Researcher: The surface this nanobody covers is a patch of strands and loops on phosphoribosyl-AMP cyclohydrolase from Candidatus Aquicultor secundus.

The target: MQILEELKFDSNGLIPAIIQEVGTNEILMVAYMNKESVKKTIETGRTWFWSRSRQQYWCKGDTSGHIQNVKEIRYDCDADALLVLVEQVGVACHTGHKSCFFRAIDTTTGESVKIADPEITTL

The starting nanobody: QVQLVESGGGSVQPGGSLRLSCVVSGYPLSNYDVGWFRQVPGKGLEWVSGILGAVGLAYYADSVKGRFTISQDNAKNTVYLQMNSLKPEDTAMYYCAADLYGDSRSDPATYWGKGTQVTVSS

Predicted starting complex, target first:
Amino acid sequence: MQILEELKFDSNGLIPAIIQEVGTNEILMVAYMNKESVKKTIETGRTWFWSRSRQQYWCKGDTSGHIQNVKEIRYDCDADALLVLVEQVGVACHTGHKSCFFRAIDTTTGESVKIADPEITTL
Amino acid sequence: QVQLVESGGGSVQPGGSLRLSCVVSGYPLSNYDVGWFRQVPGKGLEWVSGILGAVGLAYYADSVKGRFTISQDNAKNTVYLQMNSLKPEDTAMYYCAADLYGDSRSDPATYWGKGTQVTVSS
């Protein structure tokens, strides 16, 4: 796959992937891919990530059912980051939050502020 | 040591009910996302239902919505699949699987049970 030769992976063989929800444009999460997980993501239409600490591939939502269906993959001007547009089934965070970015830093005070609550009701 | 043990399978007539259990060891259920899968011989695994152990949020495959309910009992570290209105096409080996999340890490470790058979026939 020619694109894998054009992407710039870091010294650990990884590229960051920013996951964004189609329609809402909400940034859902950031995780890392290696060459093989980028290939799996393209081939399956599901987001596949690589865990260095566990030395394993993982496909987001396979167990919980909260899968991410890939609609578009973009890469940045330096080819060293991915933006993956997905249709998110359910919530993206294992904590029950729609987005893993549910806490903010108040830029005036430096304090942590929770900006969303988790989903806790069966759909 | 993380282990998943399924139980509650068996034979039942169409329209009947069964409750499967998946006992999870090693960590509190709040550290896990748990799912049920099923497999008919000669076919691939089918995801049936999942639950986010941290919050009890459940999700279902379209084929089982309204008939199956996934739930958890944190005191027993057990996830249940209540299967009602069973049909012959629900006949399969049922597996539970769990994604273990540590201290808020995003990259889970996945563990599987050995399965429990469900047979729906007259």

Modeller: Every structure and effect here comes from computational prediction, not measurement. Numbering is sequential along each chain, with no antibody scheme. Mutated residues are the binder's, and those they touch are the target's. Each candidate is compared with the parent, the best design so far.

Researcher: G35 grazes target T63, while L57 rests against H66, V91, E119 and T121. How do G to L at position 35 and L to I at position 57 look for binding?

Modeller: Poor; predicted binding deteriorates sharply. No reliable pose emerges, though leucine may lack room near target T63.

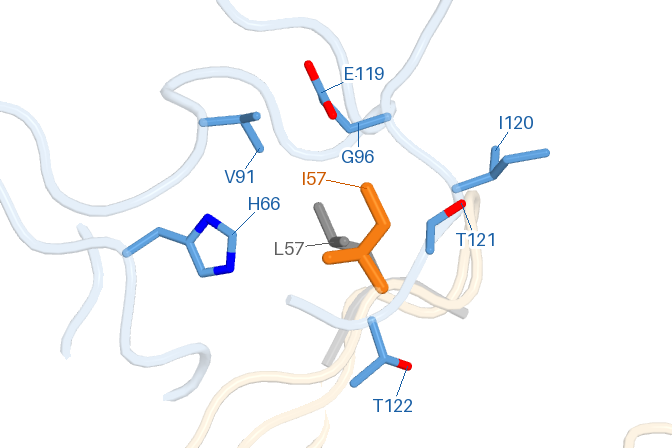
L to I at position 57, overlaid on the parent's pose, has the old side chain gray, the new orange, and target residues including H66 and V91 blue. Throughout, dashed lines are the polar contacts of just the one model drawn; only those that persist from model to model count as bonds in the text.

Researcher: In CDR3, D99 hydrogen-bonds to target T63 and Y101 lies against H94. Would one anticipate weaker binding from D to H at position 99 with Y to Q at position 101?

Modeller: Yes, much weaker binding is anticipated. H99 touches target W58 and T63 but lacks the hydrogen bond, while Q101 still meets H94. Losing that bond or the tyrosine ring could be responsible.

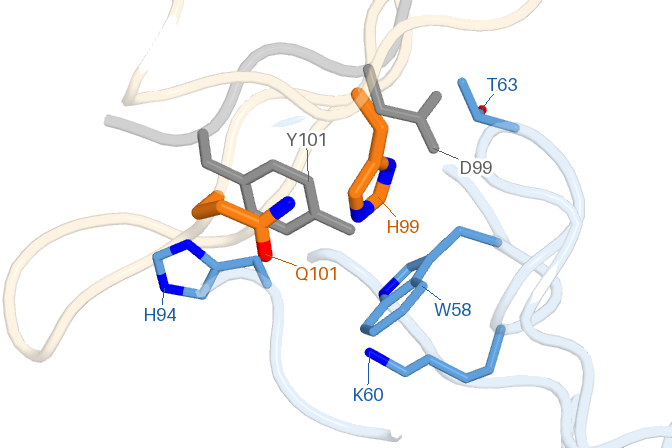
D to H at position 99 and Y to Q at position 101 appear with target W58, T63 and H94.

Researcher: D33 touches target S64. Would D to Y at position 33, with Y to K at position 101 beside target H94, bind weaker or stronger?

Modeller: Far weaker, the prediction says. Without a dependable pose, contacts cannot explain why.

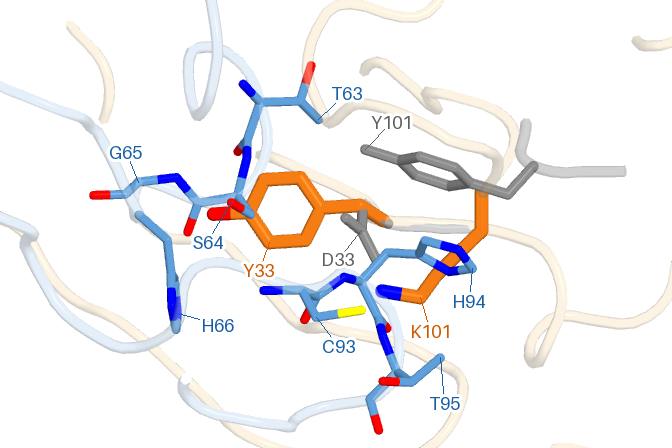
D to Y at position 33 and Y to K at position 101 are overlaid on the parent's pose near target S64 and H94.

Researcher: Take D to K at position 99, target T63's partner, and R to G at position 105, which brushes H94. Would the nanobody lose grip?

Modeller: Yes, its modelled grip loosens, although K99 keeps a hydrogen bond to target T63 and adds a salt bridge with D62. Binder L57 loses target T121, but the cause is unclear.

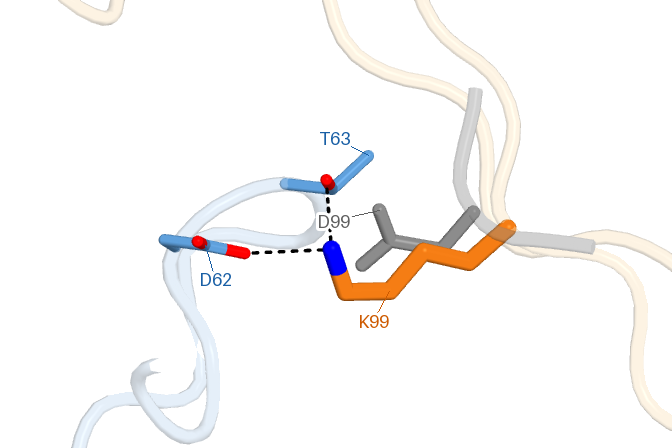
D to K at position 99 is shown with target D62 and T63.

Researcher: V34 skims target T63, D99 bonds to it, and Y101 meets H94. How do V to L at position 34, D to P at position 99 and Y to R at position 101 look?

Modeller: Very poor; computed binding falls steeply, with no trustworthy pose. Proline might distort CDR3, but its effect is not isolated.

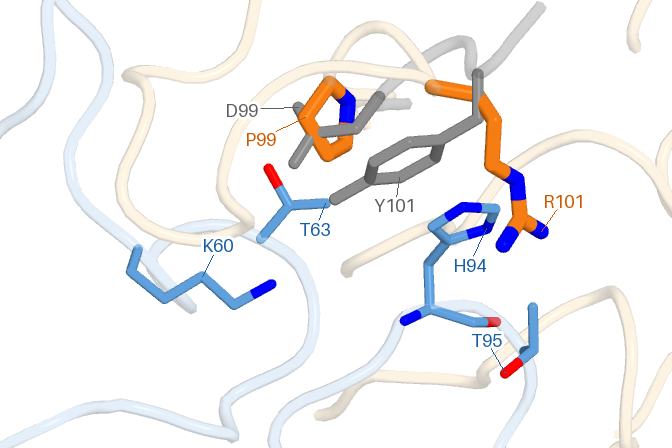
D to P at position 99 and Y to R at position 101 are overlaid on the parent's pose near target T63 and H94.

Researcher: In CDR2, G50 lightly touches target T63 and S64, and V55 sits on P118. Would one anticipate weaker binding from G to Y at position 50 with V to I at position 55?

Modeller: Yes, far weaker binding is expected. The pose is uncertain; tyrosine may be too bulky for the glycine's space.

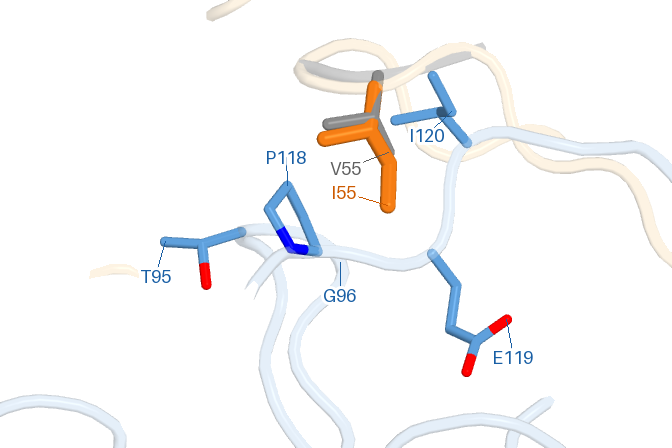
V to I at position 55 is overlaid on the parent's pose near target T95 and P118.

Researcher: A58 has no lasting contact, Y59 meets target H66 and V89, and D107 hydrogen-bonds to S51 and, through its backbone, R54. Would A to H at position 58, Y to M at position 59 and D to E at position 107 bind weaker or stronger?

Modeller: Stronger, by prediction, so this candidate becomes the parent. H58 reaches target T122, M59 adds G65, and E107 adds a hydrogen bond to S53 and contact with W58. Longer reach at 58 and 107, or methionine's flexibility, may improve the fit.

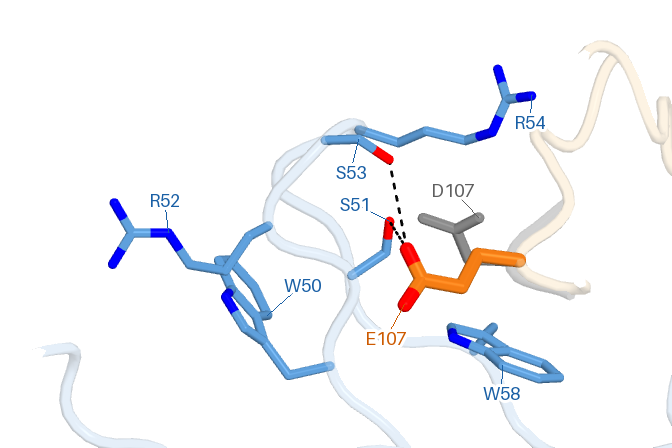
D to E at position 107 appears with target S51, S53 and W58.

Researcher: Suppose two of those revert, M to Y at position 59 and E to D at position 107, alongside A to S at position 109, which touches target R54. Would it lose grip?

Modeller: Yes, its predicted grip loosens. S109 gains a hydrogen bond to target R54, but Y59 loses G65 and D107 loses the S53 bond, which may outweigh it.

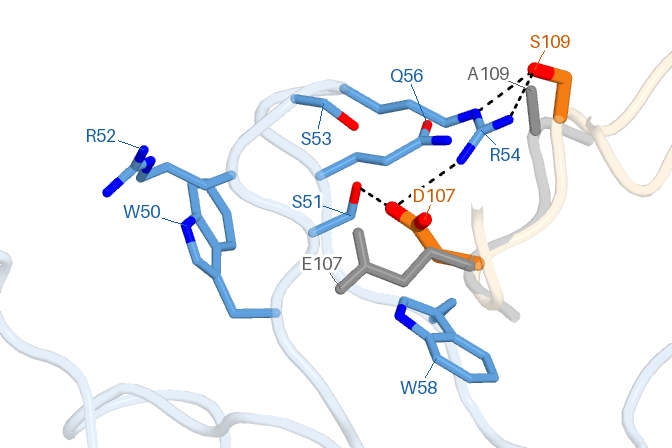
E to D at position 107 and A to S at position 109 appear with target S51, S53 and R54.

Researcher: L52 leans on target H66, while T110 grazes Q56 and T63. How do L to A at position 52 and T to Q at position 110 look?

Modeller: Poor; modelled binding deteriorates greatly. Q110 hydrogen-bonds to target T63, but A52 loses H66 and M59 loses V89. Alanine probably leaves a gap.

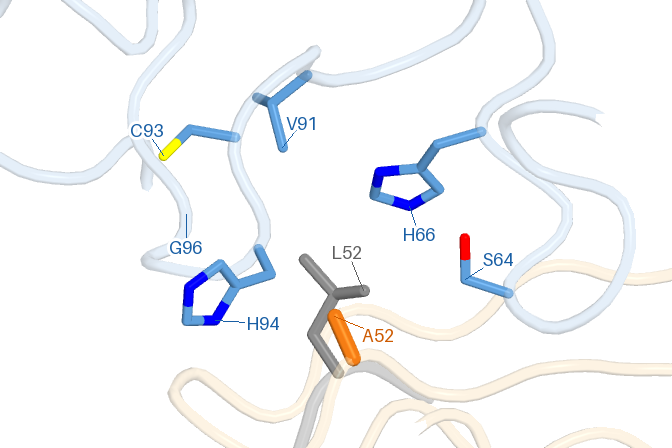
L to A at position 52 is shown with target H66, V91 and H94.

Researcher: Would one anticipate weaker binding from L to S at position 52, again beside target H66, with S to T at position 106, which skims W58?

Modeller: Yes, much weaker binding is anticipated. The pose shifts, S52 only brushes target H94, and T106 stays marginal. A small polar group seems a poor substitute for leucine's nonpolar bulk.

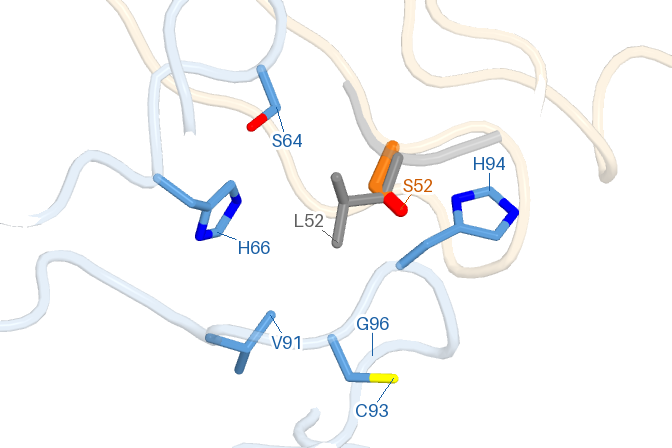
L to S at position 52 appears with target H66 and H94.

Researcher: L57 contacts target H66 and V91, and G102 hardly reaches R54. Would L to T at position 57 with G to I at position 102 bind weaker or stronger?

Modeller: Probably neither; the predictions are roughly equal, and the parent stays. T57 trades its packing for a hydrogen bond to target E119's backbone, perhaps an even exchange. I102 remains peripheral, and E107 loses its bond to target S53.

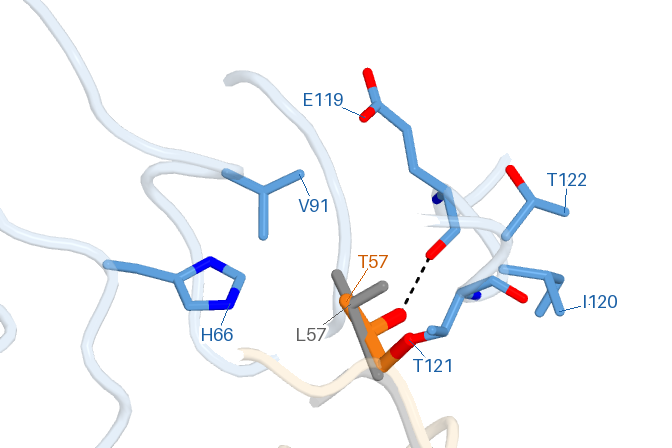
L to T at position 57 is shown with target H66, V91 and E119.

Researcher: Y101 rests on target H94 and D103 grazes R54. With Y to K at position 101 and D to T at position 103, would the candidate lose grip?

Modeller: Yes, its computed grip loosens severely. K101 still touches target H94, and T103 has no stable contact. Lysine may be unable to match a flat ring against the histidine.

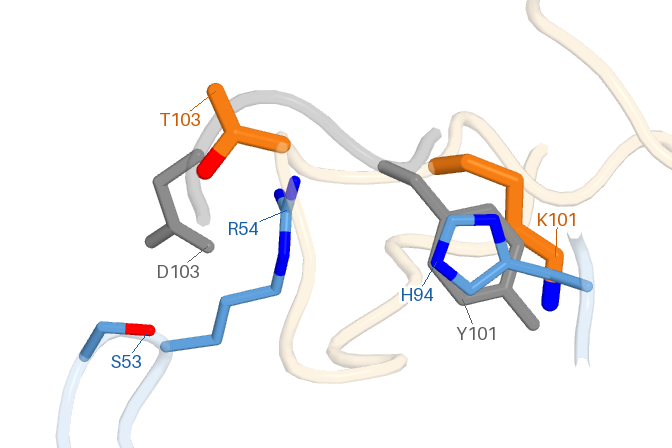
Y to K at position 101 and D to T at position 103 appear with target R54 and H94.

Researcher: L52 and L57 share target H66, and P108 lies against W58. How do L to A at position 52, L to F at position 57 and P to A at position 108 look?

Modeller: Very poor; predicted binding drops heavily, and the pose is unresolved. Disturbing three nonpolar contacts together may be too much.

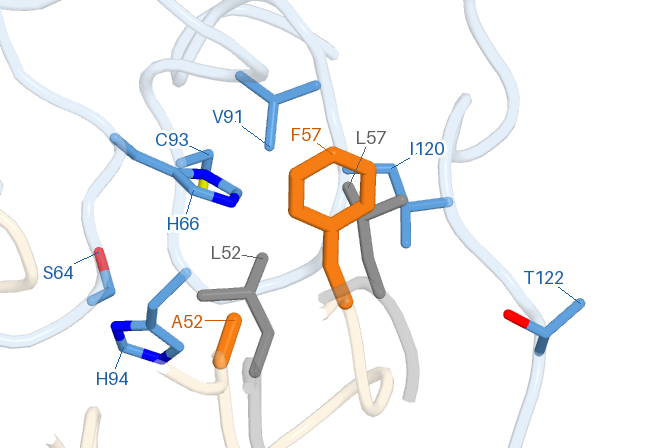
L to A at position 52 and L to F at position 57 appear with target H66 and V91.

Researcher: D103 brushes target R54, while E107 hydrogen-bonds to S51 and S53. Would one anticipate weaker binding from D to L at position 103 with E to L at position 107?

Modeller: No; one would anticipate better binding, and both mutations carry forward. L107 gives up those side-chain bonds, keeps its backbone bond to target R54, and nestles against F49, W50, S51 and W58. Binder D99 gains a hydrogen bond to target W58. This aromatic patch plausibly suits leucine, though the still peripheral L103 may contribute.

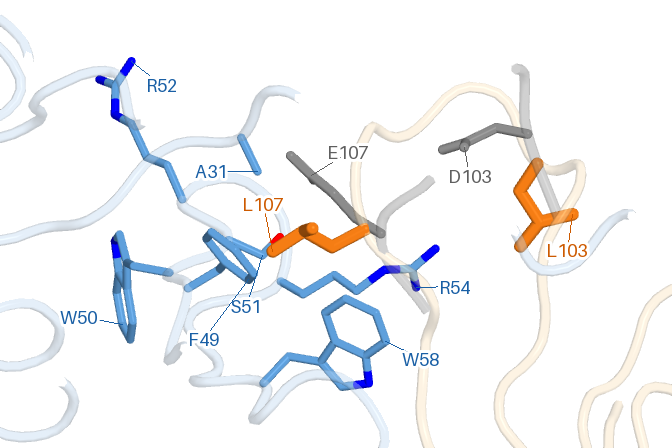
E to L at position 107 and D to L at position 103 appear with target F49, W50, R54 and W58.

Researcher: L52 meets target H66, A98 skims T63, and R105 has no consistent partner. Would L to Y at position 52, A to G at position 98 and R to Y at position 105 bind weaker or stronger?

Modeller: Much weaker is the expectation. There is no credible pose to show which mutation matters.

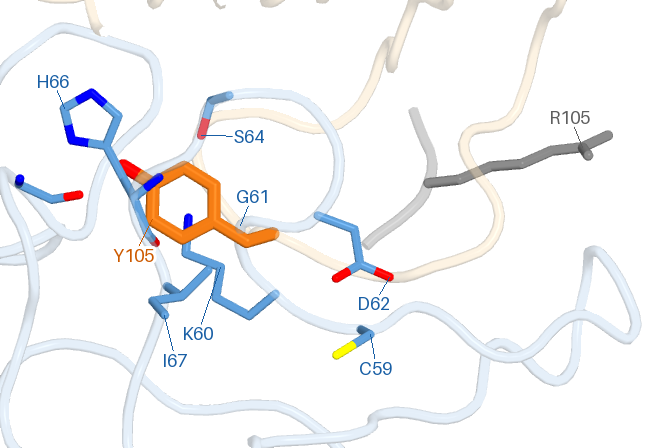
R to Y at position 105 is overlaid on the parent's pose near target K60, D62 and H66.

Researcher: D99 hydrogen-bonds to target W58 and T63, and L103 grazes R54. Would D to S at position 99 with L to F at position 103 cost grip?

Modeller: Yes, the modelled grip loosens greatly. S99 keeps the bond to target T63 but loses the packing there and the W58 bond, while F103 stays marginal. Serine probably cannot cover both partners as aspartate does.

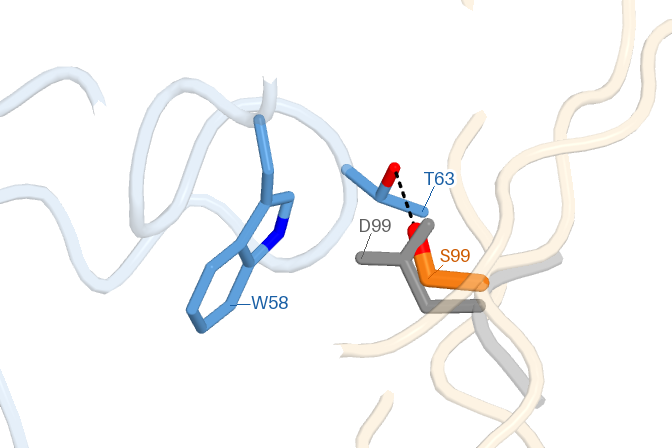
D to S at position 99 is shown with target W58 and T63.

Researcher: Which design comes out best?

Modeller: The one carrying H58, M59, L103 and L107, with a confidently predicted interface and better computed binding than the start: QVQLVESGGGSVQPGGSLRLSCVVSGYPLSNYDVGWFRQVPGKGLEWVSGILGAVGLHMYADSVKGRFTISQDNAKNTVYLQMNSLKPEDTAMYYCAADLYGLSRSLPATYWGKGTQVTVSS

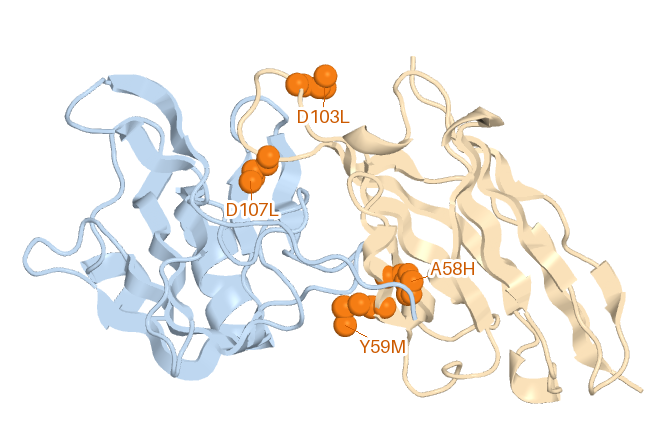
The final complex shows the target pale blue, the binder pale orange, and side chains differing from the start as orange spheres.

Researcher: What does this target want from a binder?

Modeller: The predictions favor leucine at 107 against the target's F49, W50 and W58, and aspartate at 99 bonding to target W58 and T63. They also favor leucine at 52 on target H66 and tyrosine at 101 on target H94. Binder H58 and M59 extend the contact to target T122 and G65, while framework F37 and W47, never mutated, hold the target's T63 loop. Position 57 appears to accept either leucine's packing or threonine's hydrogen bond.

They disfavor the replacements tried at 52, 99 and 101, and bulk at glycines 35 and 50; an added salt bridge or hydrogen bond guarantees no gain. Since every candidate combines mutations, each single-position preference remains an inference.